Side-chain choices for a minibinder against a Massilia DUF1311 protein

How can a small helical protein cover exposed nonpolar side chains while accommodating the charged ones beside them? That is the problem posed by this mostly helical site on a DUF1311 domain-containing protein from Massilia. All structures and outcomes here are computed, not measured, and may be mistaken.

Target sequence: MSRALLYTILGCALAPLNALADWDYPIAAQLAMYDAVETRCGSVDQATLRKKDADMLMRFTPEERSGMSKDRQSAQYREVLTEASKELDKEITAAGKGGETEVCKKIIQNM

Starting 68-residue minibinder: SVEGWIKFVEKFYKEFMMALSEEIKKAAKERLKIMSEEEALRLYEEDLKYYEKVDDEFREIIENLKNN

In silico complex, binder last:
Amino acid sequence: MSRALLYTILGCALAPLNALADWDYPIAAQLAMYDAVETRCGSVDQATLRKKDADMLMRFTPEERSGMSKDRQSAQYREVLTEASKELDKEITAAGKGGETEVCKKIIQNM
Amino acid sequence: SVEGWIKFVEKFYKEFMMALSEEIKKAAKERLKIMSEEEALRLYEEDLKYYEKVDDEFREIIENLKNN
């Protein structure tokens, strides 16, 4: 089997693996949820949120971490960020005056 | 109360698990074009183990939100 034919076969074999490169799908969602919580609630408990961010990053492989900037530019990241931000605003508004801290702390602590 | 947030998170994870299932099926179909059914099945079974791992992680997040 010639080397040119081998490279052609390997190229075809890599195509299904490229389809699985979208395993970043749950990563973009996690980033968006964490970013939404940080934006809306971060001032309430910065120390715990930083620990939760570090815990999330420790679960990523080096390849997944290197792709985070690209994940944050994805359509899925933008959609999740918008939806999570809307839901956080609804929960905080429903909690009323003085309820923001309690709602934000519970969400942060249980990330 | 964070019951609205919990419902959002549950809906979100259901949608993500459905999308992951579709990506796994799509990858399996592409593999069948370039390899044997036996090899494609083996890789599909590995993808299903990953699916179960992700599902377990989401379930744990939901349980923590409900119990705290």

Substitutions are always in the binder, and each mutant is built on the running best and compared with it.

What does K53R, in the second helix, do? The prediction is essentially unchanged. Neither lysine nor arginine keeps a contact with the target in this pose, and the starting design is retained.

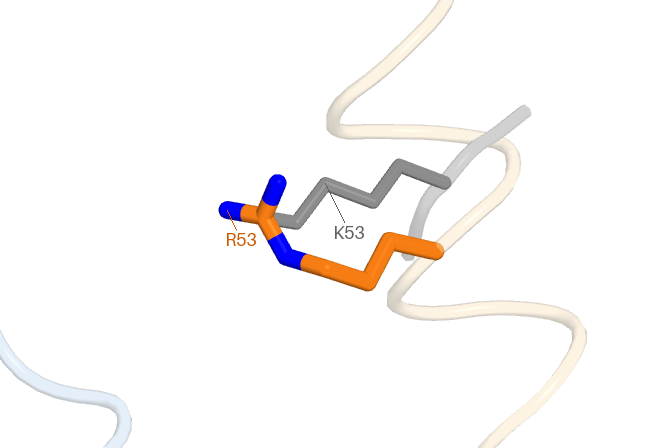
K53R is shown with the old side chain gray and the new one orange, and no target residue (blue in other close-ups) is near enough to draw. Throughout, dashed lines are the polar contacts of just the one model drawn; a bond that most other predictions lack is treated as absent in the text.

How does E57F, a turn further along, fare? It comes out about level. Phenylalanine rests against target Q30 where glutamate had no lasting partner, but the added contact brings no predicted advantage.

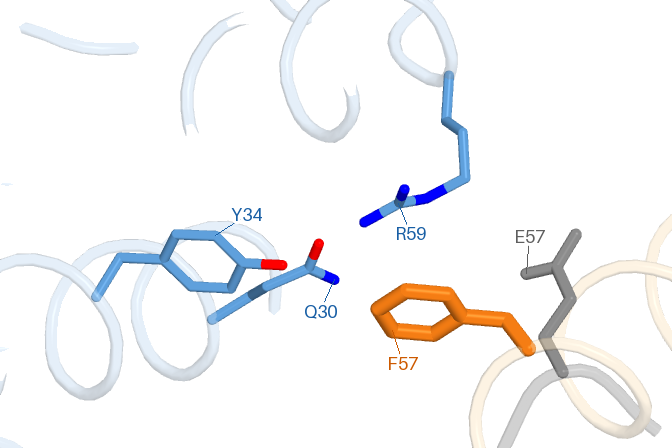
E57F with target Q30, Y34 and R59.

What follows from G4D, early in the first helix? The mutant comes out behind in the prediction. Glycine makes a backbone hydrogen bond to target E91, whereas the mutant cannot be placed reliably. Aspartate may crowd and repel that glutamate.

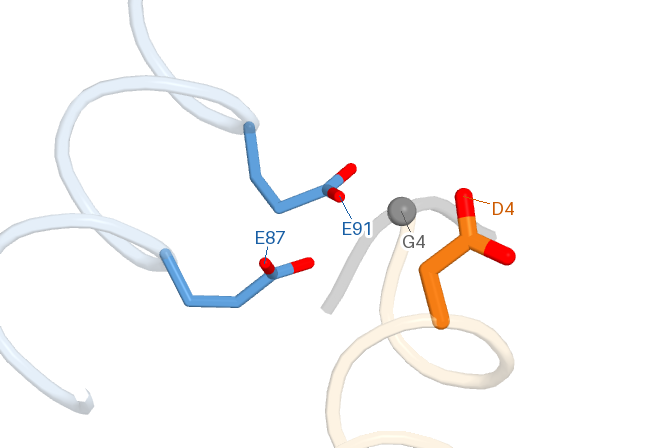
G4D with target E87 and E91.

And N64H, late in the second helix? Predicted affinity is lower. Asparagine only grazes target N110, yet with histidine the binding arrangement becomes uncertain. So light a contact does not explain the loss.

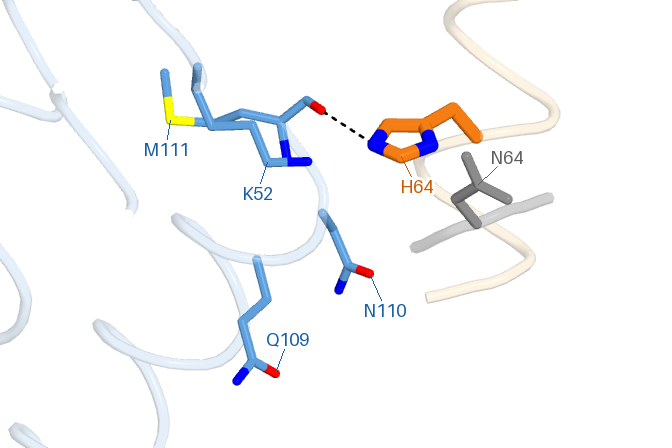
N64H with target K52, Q109, N110 and M111.

What happens when F16V and M18K enter the first helix together? The modelled interface improves greatly, and this mutant becomes the running best. Valine keeps phenylalanine's contacts with target Y25 and P26, while position 18 has no regular partner before or after. The binder shifts, bringing its F12 onto target Y25, its I24 onto target L17, and its R31 into a hydrogen bond with the backbone of target A15. The smaller valine may let the helix settle, though neither substitution is tested alone.

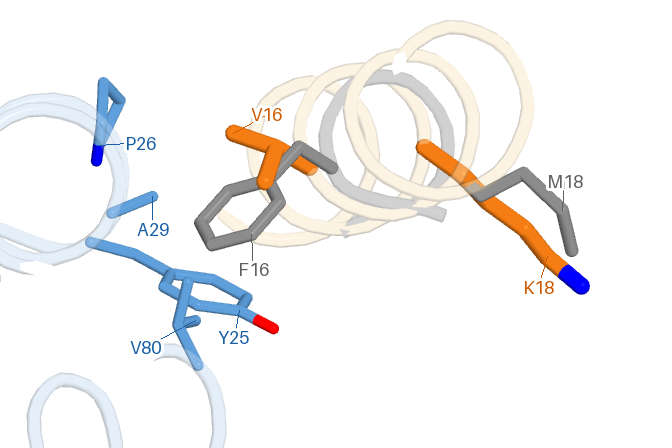
F16V and M18K with target Y25, P26, A29 and V80.

Where does E23I, in the same helix, leave the design? It is far behind in the prediction. Glutamate lies against target W23, and isoleucine additionally reaches target L5, I9 and L17. Nearby binder residues gain contacts too, but binder F12 leaves target Y25. Extra nonpolar contact here may compromise the fit elsewhere.

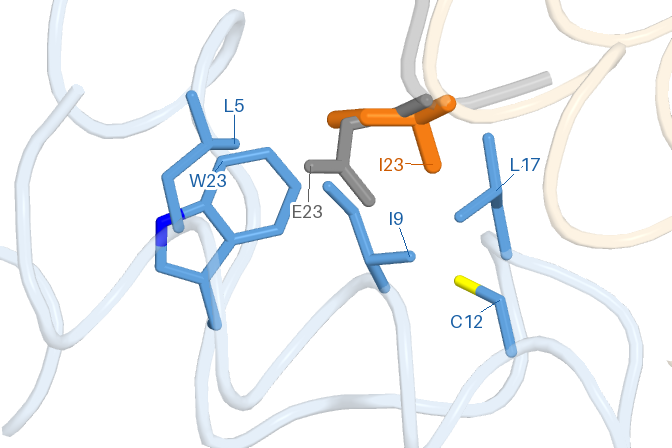
E23I with target L5, I9, C12, L17 and W23.

What is the effect of V2L, in the opening loop? Predicted affinity is much lower. Both side chains meet target V103, K106 and I107, while binder W5 gains target M33 and binder F12 loses target Y25. The longer leucine may nudge the first helix out of position.

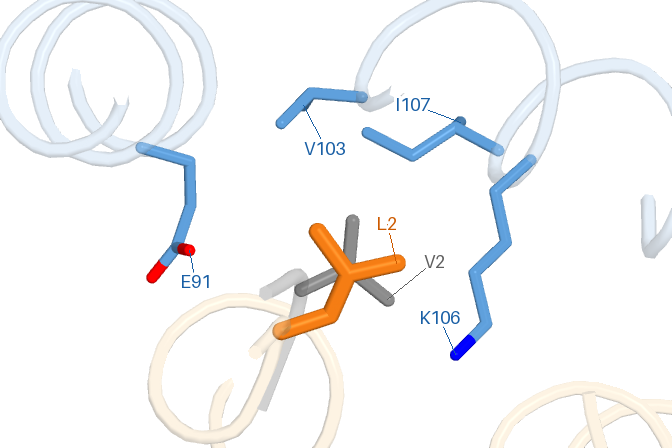
V2L with target E91, V103, K106 and I107.

How does K53R fare in the design carrying F16V and M18K? It comes out ahead in the prediction and is carried forward. Lysine now hydrogen-bonds to the backbone of target R59, and arginine keeps that bond while adding a salt bridge to target E64. Packing also grows at target L17 and M111. The earlier shift probably puts these partners within arginine's reach, showing how a substitution's value can depend on the pose.

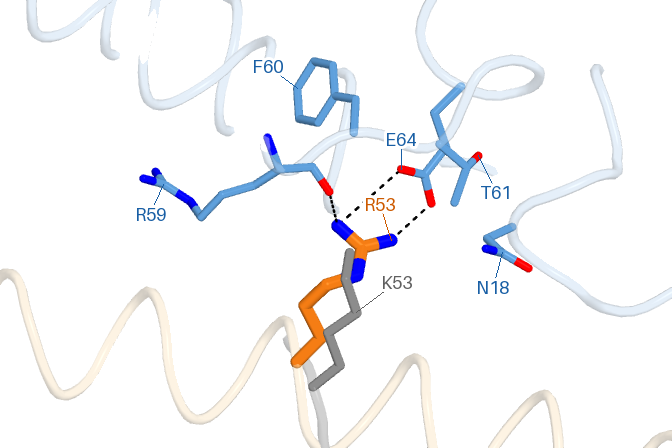
K53R with target N18, R59, F60, T61 and E64.

What about S1N, at the amino terminus? The modelled interface deteriorates. Serine brushes target E91 and V103, and asparagine adds only glancing contact with target E102 and K106. Far away, binder R31 loses its hydrogen bonds to the backbone of target A13 and A15, which may be the greater cost.

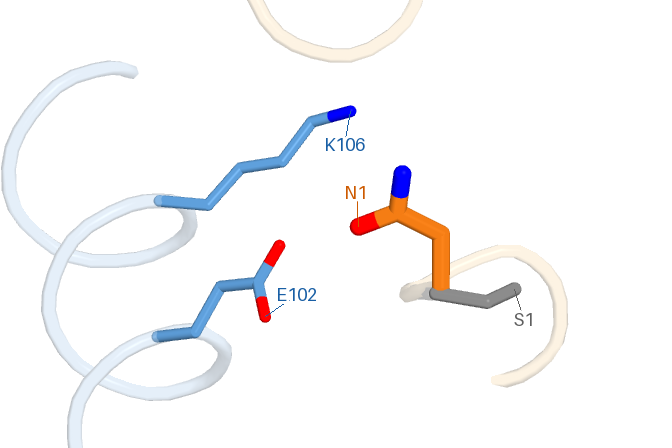
S1N with target E102 and K106.

What do V2E and N68Q, at opposite ends of the chain, do together? The mutant falls far behind in the prediction. Valine's packing against target V103, K106 and I107 and asparagine's hydrogen bond to target N110 give way to an uncertain pose. Burying a charge at position 2 is a plausible penalty, but N68Q may contribute.

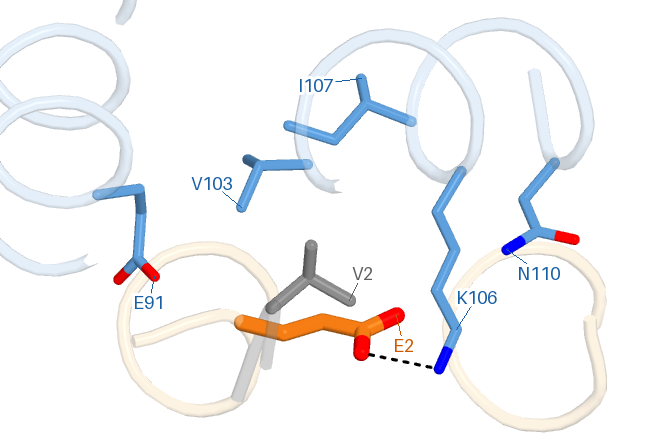
V2E with target E91, V103, K106, I107 and N110.

How does V2A compare with the running best? Predicted affinity is lower. Alanine retains target K106 but loses V103 and I107, and the binder shifts. Taken with V2L, this suggests that valine's size and branching suit the patch.

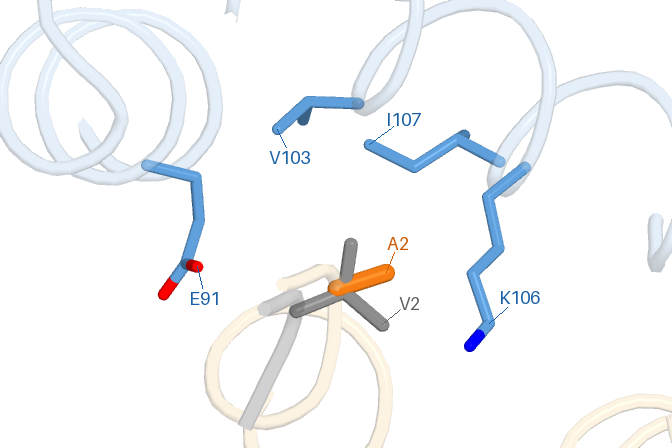
V2A with target E91, V103, K106 and I107.

What comes of A27L, in the first helix? It lands behind in the prediction. Alanine skims target C12 and L17, whereas leucine leans on target L20. Binder E23 and I24 both lose target L17, so the added bulk may push this stretch away.

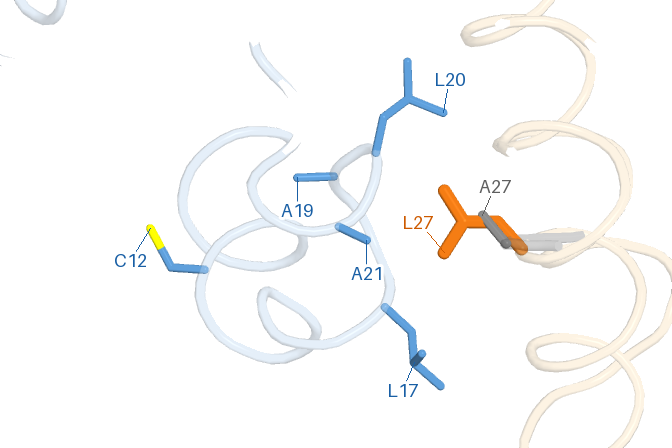
A27L with target C12, L17, A19, L20 and A21.

And F8N, nearer the start of that helix? The modelled interface deteriorates sharply. Phenylalanine lies across target E83, A84 and E87, and with asparagine no dependable pose emerges. The ring probably covers the alanine and the glutamates' carbon stems as a small amide cannot.

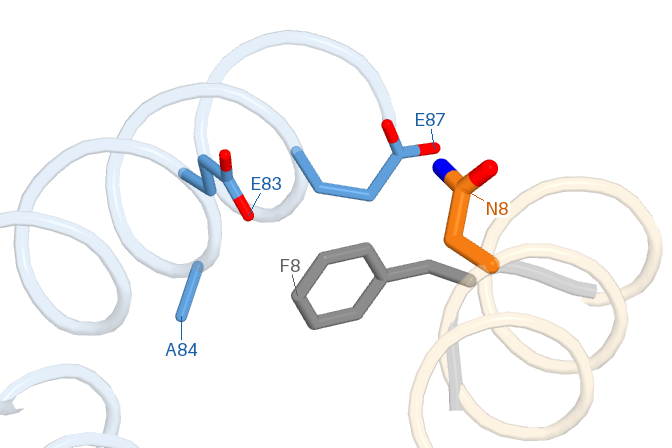
F8N, laid onto the earlier design's pose, with target E83, A84 and E87.

What does F12L do, one turn along? Predicted affinity is much higher, and the substitution joins the running best. Phenylalanine touches target Y25, A29, M33 and V80, while leucine keeps just A29 and V80. Binder N68 also gains a backbone hydrogen bond to target K106. A smaller nonpolar side chain seems to seat the helix better despite touching less.

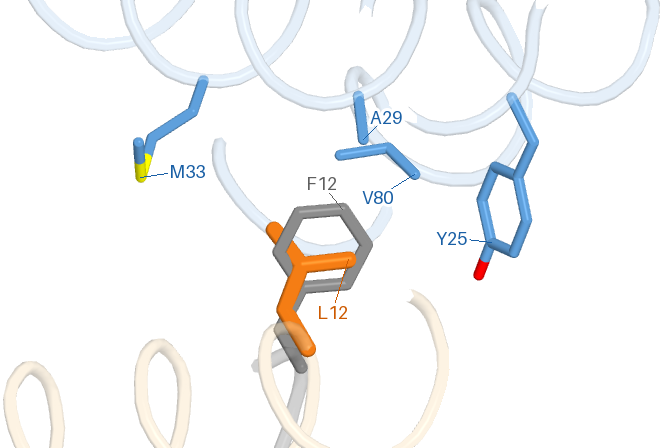
F12L with target Y25, A29, M33 and V80.

How does the design respond to F8R? It drops far behind in the prediction. Arginine forms a salt bridge with target E83 and still meets E87, but gives up A84. The pose moves, and binder G4 and W5 lose their backbone hydrogen bonds to target E91. Charge pairing apparently cannot replace the ring's fit.

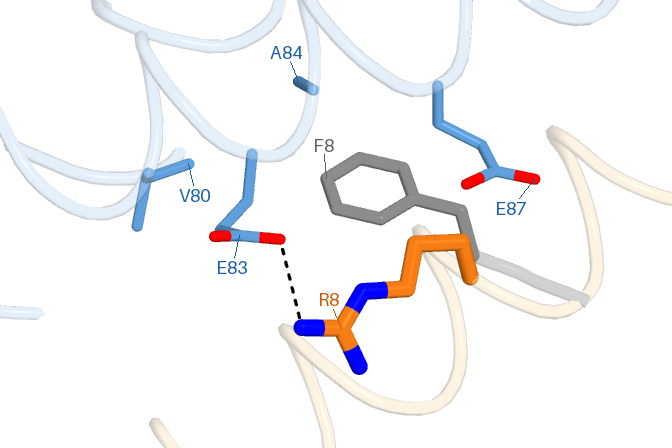
F8R with target V80, E83, A84 and E87.

What is the result of V16M, midway along the first helix? The modelled interface deteriorates greatly. Methionine keeps target Y25 and P26 and adds A29, but binder V9 loses target M33 and binder L20 loses target P26. Like the original phenylalanine, it may prop the helix away.

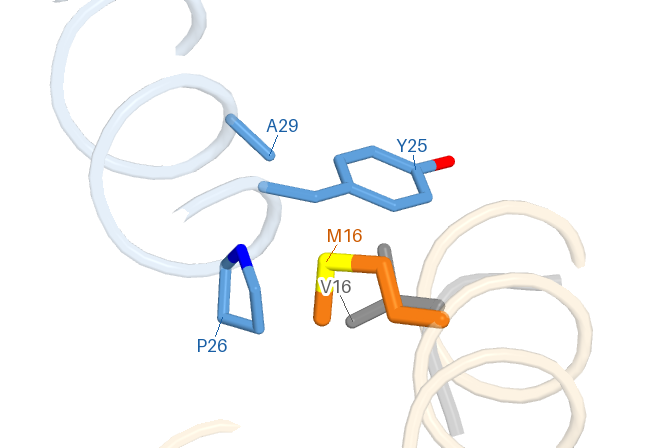
V16M with target Y25, P26 and A29.

Where does Y50H, in the second helix, stand? Predicted affinity is far lower. Tyrosine spans target L17, N18 and P26, whereas histidine meets target W23 and hydrogen-bonds to E64. Binder E23 and I24 also leave target L17, suggesting that the larger ring supports a cluster around that leucine.

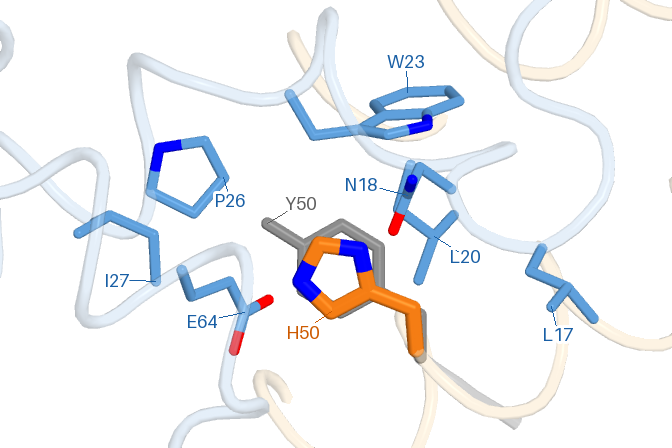
Y50H with target L17, N18, W23, P26 and E64.

What happens with L12W and E23V together? The pair comes out far behind in the prediction. Tryptophan trades target A29 for a broader patch including Y25 and M33, and hydrogen-bonds to target E83. Valine loses glutamate's contacts with target L17 and W23, and binder W5 and V9 lose target M33. Crowding at position 12, lost packing at position 23, or both could be responsible.

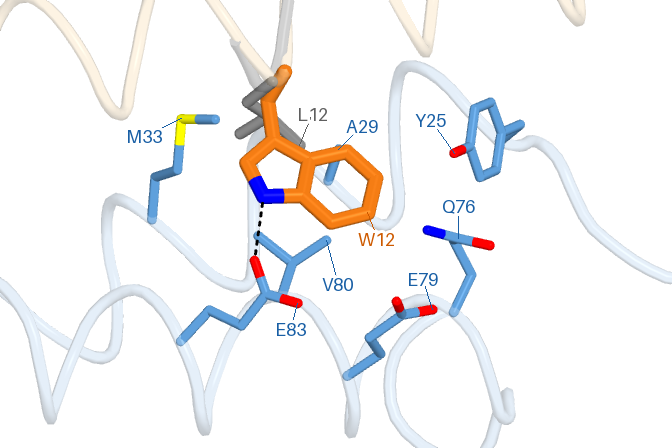
L12W with target Y25, A29, M33, V80 and E83.

How does L43E, in the second helix, fare? Predicted affinity is about the same, and the running best stands. Leucine covers target L14, A15 and P16, while glutamate holds no contact. New packing elsewhere on target D22 and W23 might compensate, but the contacts leave this tolerance largely unexplained.

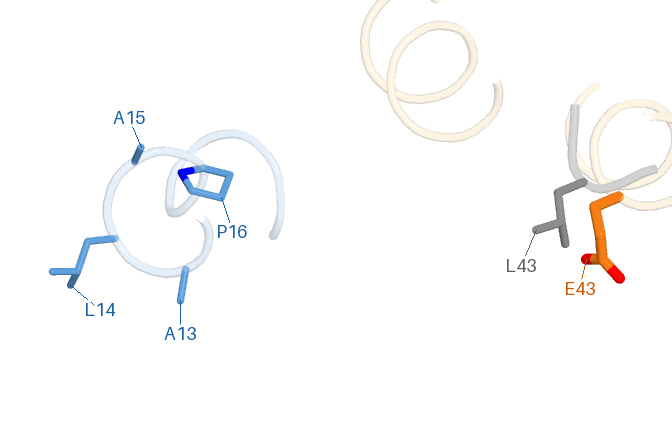
L43E with target A13, L14, A15 and P16.

The best design overall carries F12L, F16V, M18K and K53R. It comes out far ahead of the start in the prediction, with a confidently modelled interface.

Final sequence: SVEGWIKFVEKLYKEVMKALSEEIKKAAKERLKIMSEEEALRLYEEDLKYYERVDDEFREIIENLKNN

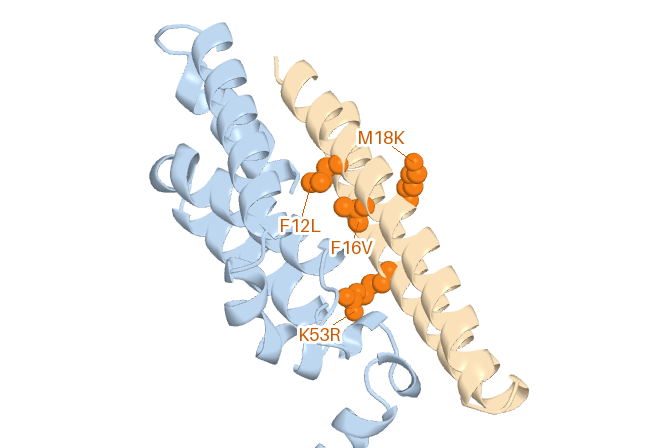
The whole final complex has the target pale blue, the binder pale orange and side chains that differ from the start as orange spheres.

What does this target want from a binder? Along the first helix and its opening loop, the predictions favor closely sized, uncharged residues: valine at position 2 against target V103 and I107, glycine at 4 beside target E91, and phenylalanine at 8 over target A84. Binder W5, never varied, lies among target M33, V37, L88 and I107. Leucine is favored at 12 against target A29 and V80, and compact valine at 16 against target Y25 and P26.

Further along, the predictions favor glutamate at 23, alanine at 27 and tyrosine at 50 around target L17, with arginine at 53 where the pose lets it reach target E64. They disfavor extra bulk at 2, 12, 16 and 27, polar replacements for the ring at 8, and substitutions that win local contacts while disturbing the backbone hydrogen bonds at either end of the first helix.